Mutating a minibinder against a toxin-activating lysine-acyltransferase

The surface that this binder covers is made of several β-strands, the loops beside them and parts of nearby helices, including one at the N-terminus. It belongs to a toxin-activating lysine-acyltransferase from Phascolarctobacterium, and the sequence shown may be a single domain of that protein.

Target sequence: MAIANKQYVLAMSEKGTPLFYMAWANFDAAAESDYLTRYNLALTPQNWNCGDRPWVLFVVSPLGGRLQECSNWCRKNLFKDEPEVRFLYHEGKKRGKRVLCKRGTNITAAASLKWHLANPPLVEAPMQLEKDVAALLRS

Starting binder sequence: DDFMSFDDLKKFVKNAPKLTAEDLDDLLIILMRLYYQNPDDEEKFEEVLSLILYRIKEEIIEEFGLPDNPNVIILKD

The 77-residue binder meets the target mainly through its second and third helices and a C-terminal strand. All structures and binding outcomes here are computed, not measured. Each candidate is made from the reference, the best design so far, and its mutations carry forward only if it becomes the new reference.

The first candidate changes lysine 57 to leucine, isoleucine 60 to methionine and phenylalanine 64 to methionine, and the modelled interaction gets much weaker. In the reference, these third-helix residues cover the target's Ile3, Lys6, Tyr8, Leu10, Met12 and Pro18, and Lys57 hydrogen-bonds to the backbone of target Gly16. The mutant cannot be placed reliably, so the damage cannot be traced to any one mutation.

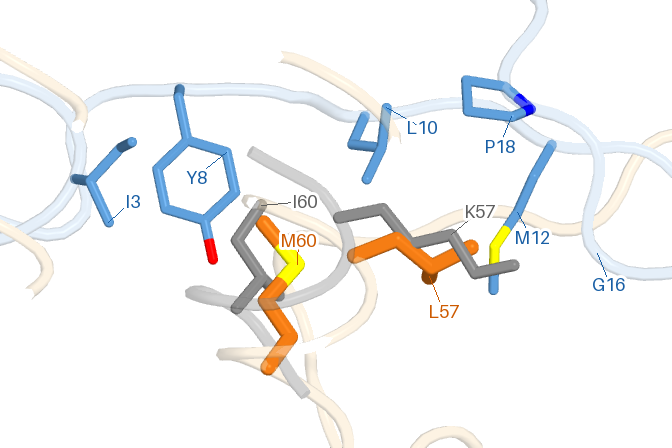
Lysine 57 to leucine and isoleucine 60 to methionine, with old side chains gray, new ones orange, and target residues including Tyr8, Leu10 and Gly16 blue. These views use one predicted model apiece and draw its polar contacts as dashes; the discussion ignores those that don't recur across predictions.

Changing tyrosine 36 to leucine and asparagine 69 to leucine is predicted to be deleterious. Tyr36, in the second helix, hydrogen-bonds to target His90 and rests against target Arg95, while the loop residue Asn69 hydrogen-bonds to target Tyr8. Leucine side chains cannot form such bonds, and neither keeps a lasting contact. Either loss could be responsible.

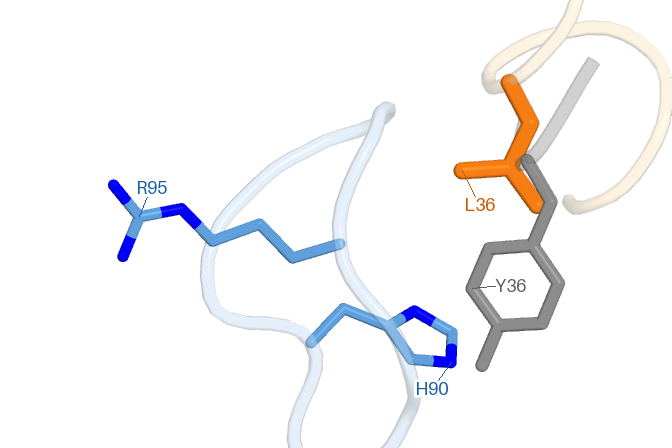
Tyrosine 36 to leucine, beside target His90 and Arg95.

With leucine 53 to glycine, the modelled interaction becomes far weaker. Leu53 projects from the third helix into a hydrophobic patch formed by the target's Pro18, Tyr21, Val60 and Pro62, whereas glycine only grazes target Leu10 and Pro18. The mutation probably leaves a cavity, and glycine may also loosen the helix.

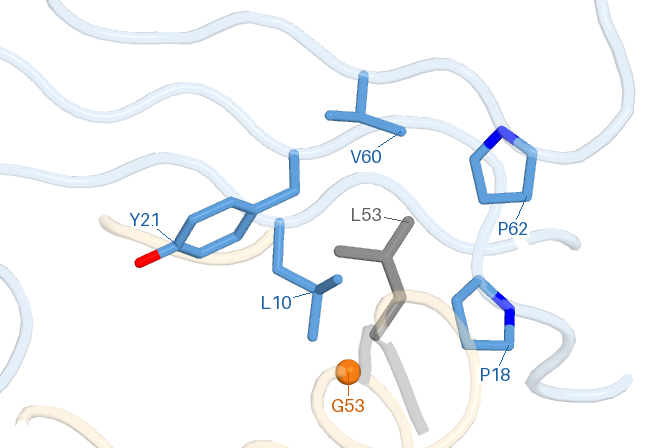
Leucine 53 to glycine, among target Pro18, Tyr21, Val60 and Pro62.

Tyrosine 35 to glutamine, paired with lysine 57 to leucine, weakens the modelled interaction. Position 35 has no stable target contact in either form. Leu57 still touches target Leu10 but gives up Met12, Pro18 and the hydrogen bond to Gly16. This makes position 57 the likelier cause, since leucine has neither the reach of lysine nor its amino group.

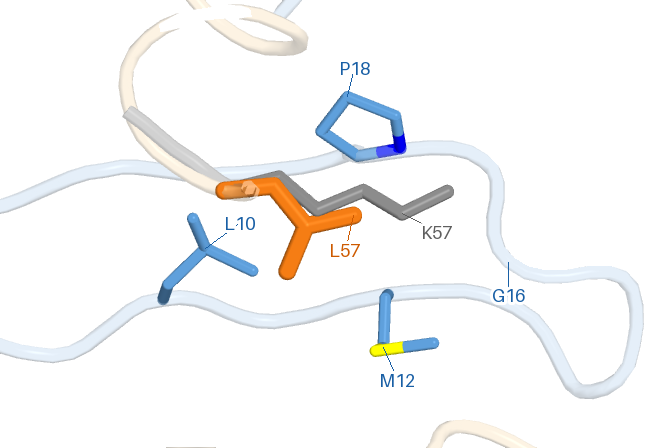
Lysine 57 to leucine, near target Leu10, Met12, Gly16 and Pro18.

The single mutation glutamate 46 to asparagine is predicted to be beneficial. In the third helix, Glu46 lies against target Pro62 and Leu63 and hydrogen-bonds to the latter's backbone. Asn46 keeps only the proline contact, while binder Tyr36 settles against target His90. Removing a charge beside nonpolar residues may help, but the contacts do not clearly explain the gain. This candidate becomes the reference.

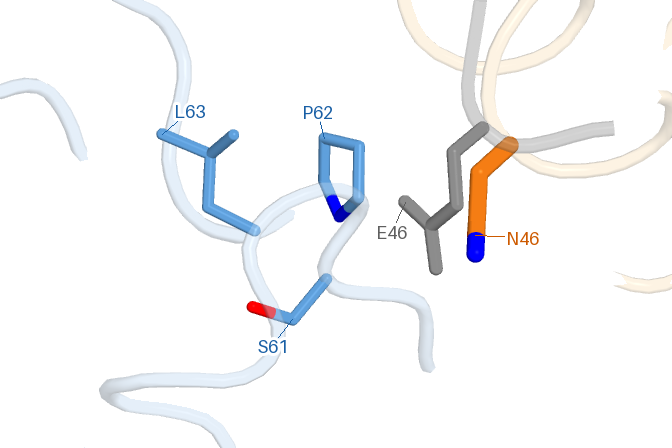
Glutamate 46 to asparagine, beside target Ser61, Pro62 and Leu63.

Combining aspartate 25 to tryptophan, arginine 33 to leucine and valine 72 to tryptophan makes the modelled interaction much weaker. From the second helix, Asp25 hydrogen-bonds to the backbone of target Met1 and Ala2. Trp25 trades those bonds for nonpolar contacts, including target Leu43, Trp48 and Phe58. Trp72 lies over target Tyr8, Leu10 and Met12, and Leu33 has no lasting partner. The added hydrophobic contact apparently cannot offset the lost bonds or the strain of fitting large rings.

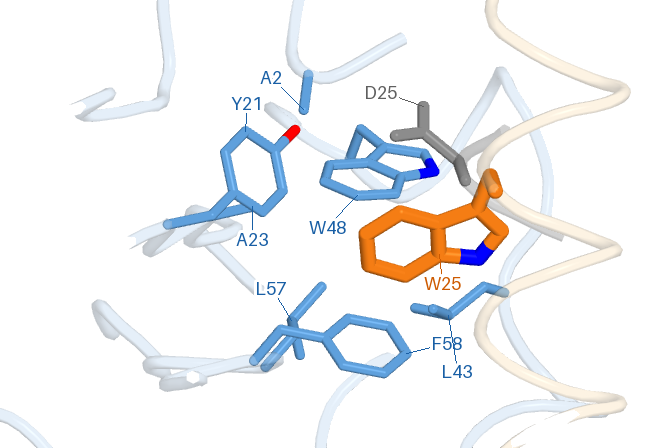
Aspartate 25 to tryptophan, with target Ala2, Leu43, Trp48 and Phe58.

A candidate with aspartate 1 to serine, proline 39 to phenylalanine and tyrosine 54 to valine is predicted to be neutral. The loop residues Ser1 and Phe39 only brush the target, at Leu41 and Arg95 respectively. Val54 touches target Pro18 just as tyrosine does, which suggests that this contact needs no aromatic ring.

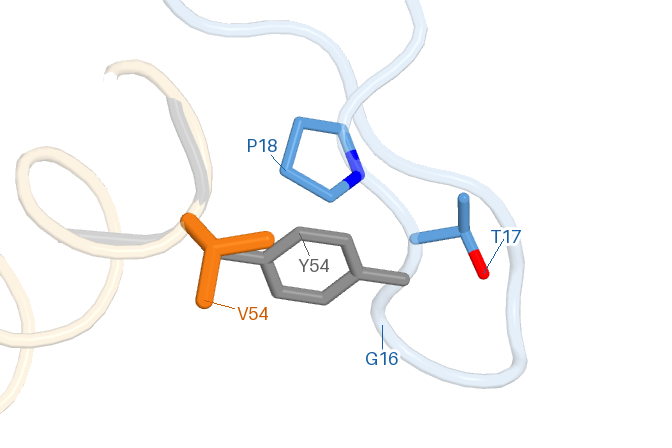
Tyrosine 54 to valine, next to target Gly16, Thr17 and Pro18.

Leucine 53 to alanine is predicted to be strongly deleterious. Alanine reaches target Pro18 but not Tyr21 or Pro62, and binder Lys57 loses some of its packing too. Because alanine favors helices, missing side-chain volume explains both this result and the glycine result better than flexibility does.

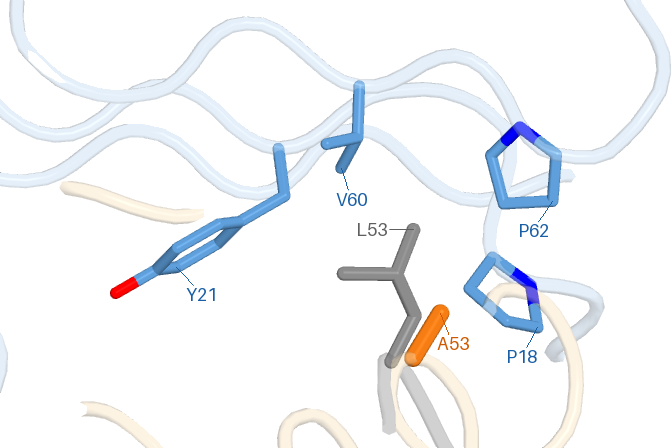
Leucine 53 to alanine, among target Pro18, Tyr21, Val60 and Pro62.

Mutating aspartate 25 to glutamate and isoleucine 29 to leucine leaves the modelled interaction about the same. Glu25 preserves the backbone hydrogen bonds to target Met1 and Ala2 and extends them to Ile3. Leu29, a helical turn away, keeps target Phe58 but loses Asn40 and Leu43. Both mutations conserve the side chain's chemistry, which may be why the pair is tolerated.

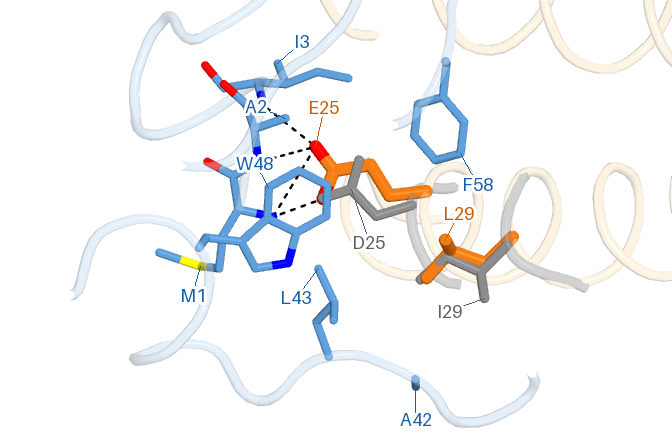
Aspartate 25 to glutamate and isoleucine 29 to leucine, with target Met1, Ala2, Ile3 and Phe58.

Together, leucine 28 to tryptophan, isoleucine 29 to arginine and isoleucine 73 to methionine give a weaker modelled interaction. Trp28 retains target Tyr21 and Phe58 and adds Val60. Met73 retains the strand's backbone pairing with target Leu10 and Met12 and adds Cys70. Arg29, however, loses its hold on the target. A charge beside target Leu43 and Phe58 is a plausible cause, although the other enlarged side chains may contribute.

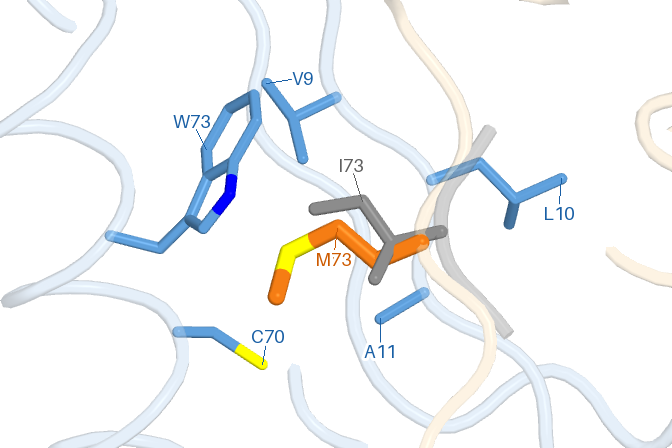
Isoleucine 73 to methionine, near target Val9, Ala11, Cys70 and Trp73.

For glutamate 22 to proline with asparagine 71 to aspartate, the predicted effect is deleterious. Asn71, just before the binder's strand, hydrogen-bonds to the backbone of target Lys6 and Tyr8. Aspartate lacks the amide donor and loses these bonds, though its main chain still pairs with target Leu10. Pro22 makes less contact with target Met1 than glutamate does, so both mutations remain suspect.

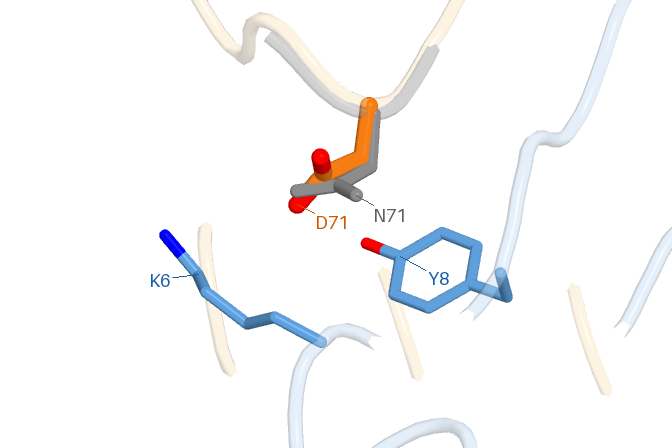
Asparagine 71 to aspartate, beside target Lys6 and Tyr8.

Tyrosine 36 to glutamate, together with valine 72 to isoleucine, is predicted to be neutral. Glu36 gives up the ring's contacts with target His90, Arg95 and Gly96, while Ile72, like valine, just skims target Leu10 and Met12. Tyr36 therefore seems dispensable, which points to binder Asn69 as the more important loss when both become leucine.

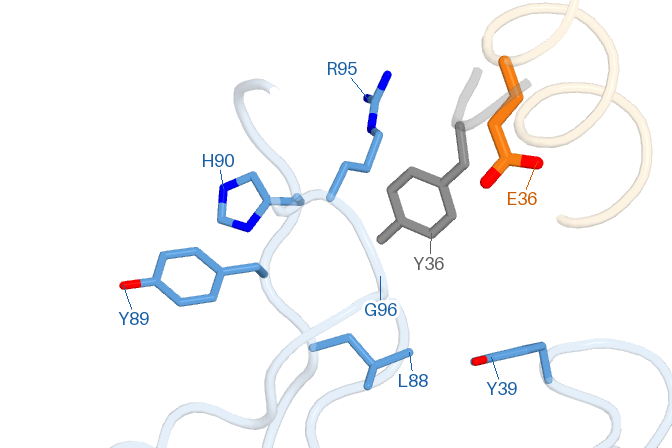
Tyrosine 36 to glutamate, near target His90, Arg95 and Gly96.

After leucine 28 to glutamate, tyrosine 54 to methionine and lysine 57 to asparagine, the modelled interaction is far weaker. Glu28 gains a hydrogen bond to target Tyr21 but puts a carboxylate against target Phe58, where shedding water is probably costly. Met54 keeps target Pro18. Asn57 still bonds to target Gly16 yet no longer covers Met12 or Pro18, so lost packing may add to the penalty.

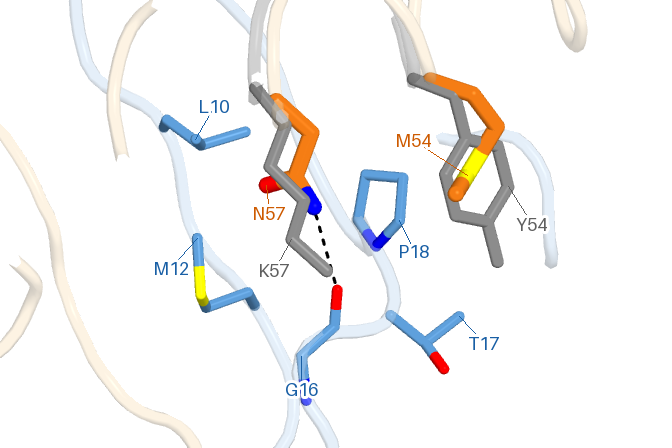
Lysine 57 to asparagine and tyrosine 54 to methionine, with target Leu10, Met12, Gly16 and Pro18.

The pairing of arginine 33 to phenylalanine with leucine 53 to aspartate is predicted to be severely deleterious. No dependable model of the complex emerges. In the reference, Arg33 hardly reaches target Asn40, whereas Leu53 sits among target Pro18, Tyr21 and Pro62. A short, charged side chain in that hydrophobic patch is the likelier problem.

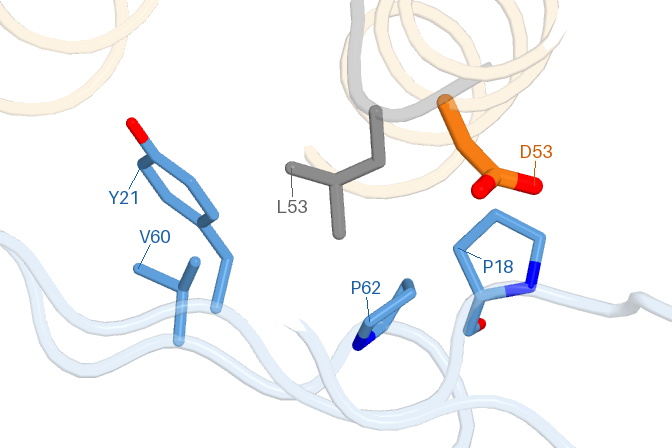
Leucine 53 to aspartate, overlaid on the reference pose among target Pro18, Tyr21, Val60 and Pro62.

Tyrosine 36 to methionine and tyrosine 54 to leucine jointly make little difference to predicted binding. Met36 keeps contact with target Arg95 alone, and Leu54 stays on target Pro18. Once again, neither position appears to depend on tyrosine's ring or hydroxyl.

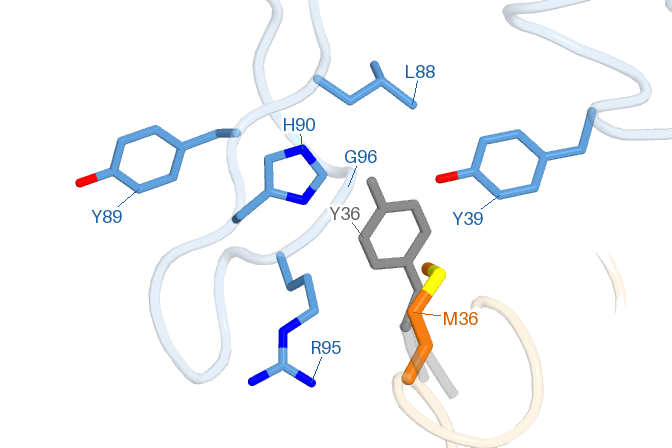
Tyrosine 36 to methionine, near target His90, Arg95 and Gly96.

With alanine 21 to serine, glutamate 59 to leucine and valine 72 to isoleucine, the modelled interaction gets stronger. Where Ala21 simply touches target Ile3, Ser21 hydrogen-bonds to the backbone of target Met1, Ile3 and Ala4, as suits a small hydroxyl at the exposed start of a helix. Leu59 gives target Ile3 a nonpolar neighbor in place of a charged one, and Ile72 now rests on target Leu10. Ile72 also appears in a neutral candidate, so the other two mutations are likelier contributors, though neither is isolated. All three pass into the new reference.

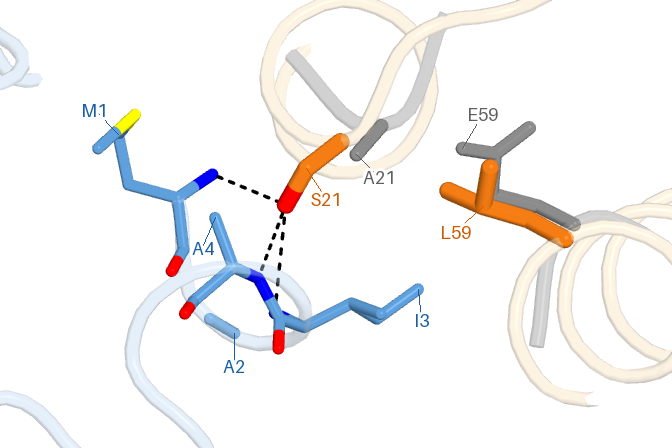
Alanine 21 to serine and glutamate 59 to leucine, around target Met1, Ala2, Ile3 and Ala4.

On its own, lysine 57 to serine greatly weakens the modelled interaction. Serine loses target Met12, Pro18 and the hydrogen bond to Gly16, and scarcely meets Leu10. Binder Ser21 also loses its bonds to target Met1 and Ile3. Lysine probably suits this site because it lays a long hydrocarbon chain across the surface and ends in a donor, a combination that leucine, asparagine and serine all lack.

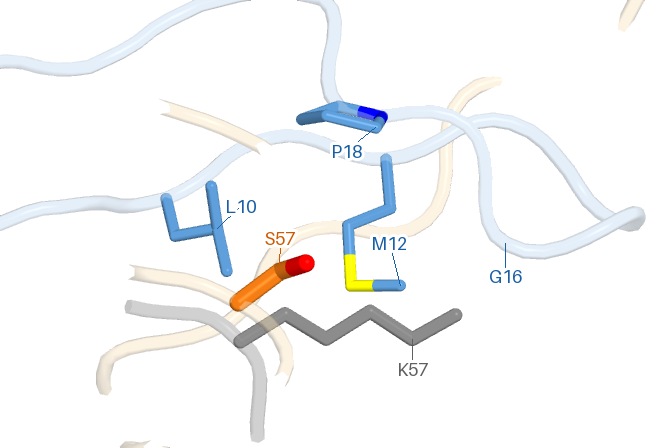
Lysine 57 to serine, near target Leu10, Met12, Gly16 and Pro18.

The charge reversal glutamate 42 to arginine is predicted to be neutral. Glu42, in the third helix, forms a salt bridge with target Lys93, and arginine finds no replacement partner. The bridge seems to contribute little, as is common for ion pairs exposed to water.

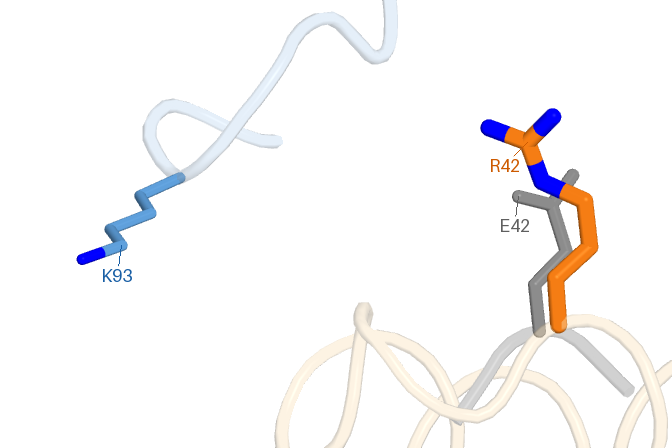
Glutamate 42 to arginine, with target Lys93.

Changing isoleucine 29 to alanine and glutamate 63 to methionine strengthens the modelled interaction. Ala29 still touches target Phe58 and exchanges Ala42 for Asn40. Glu63 has no lasting contact, whereas Met63 lightly meets target Ile3 and Ala4, and binder Ile60 regains contact with that Ile3. Less bulk at position 29 or less charge at 63 may let the helices seat better, but the contacts do not settle the matter. Both mutations are kept.

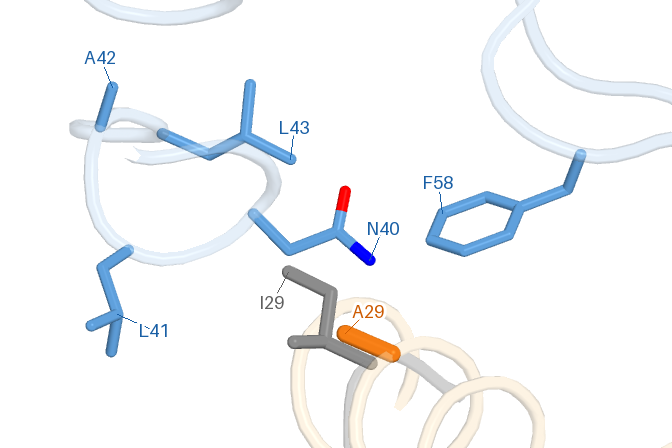
Isoleucine 29 to alanine, beside target Asn40, Ala42, Leu43 and Phe58.

This candidate is the best design overall, with a modelled interaction far stronger than that of the starting binder and a confidently predicted interface. It differs from the start at Ser21, Ala29, Asn46, Leu59, Met63 and Ile72.

Final binder sequence: DDFMSFDDLKKFVKNAPKLTSEDLDDLLAILMRLYYQNPDDEEKFNEVLSLILYRIKELIIEMFGLPDNPNIIILKD

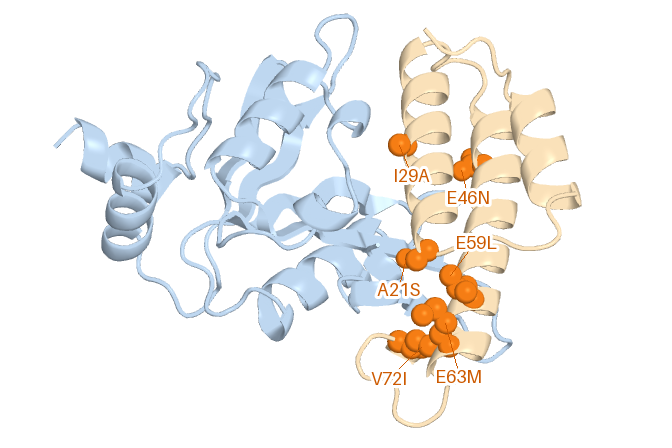
The whole final complex, with the target pale blue, the binder pale orange and side chains that differ from the start as orange spheres.

Against this target, the predictions most clearly favor two features of the binder's third helix: a hydrophobic side chain of leucine's size at position 53, facing target Pro18, Tyr21 and Pro62, and lysine at 57, crossing target Leu10 and Met12 to reach the Gly16 backbone. Asparagine is also preferred to glutamate at 46.

Combined mutations suggest, less firmly, that the target's N-terminal backbone suits serine at binder position 21 and a carboxylate at 25, while target Ile3 suits nonpolar residues at 59, 60 and 63. They also favor leucine at 28 and alanine at 29 against target Phe58, and asparagines at 69 and 71 beside target Tyr8. The binder's strand pairs with the target through Ile73 and Leu75, although no candidate isolates its contribution. Binder positions 36, 42 and 54 appear tolerant. The predictions argue against shrinking position 53 or 57, placing charge against the hydrophobic surface at 28, 29 or 53, and trading the hydrogen bonds at 25 for bulk.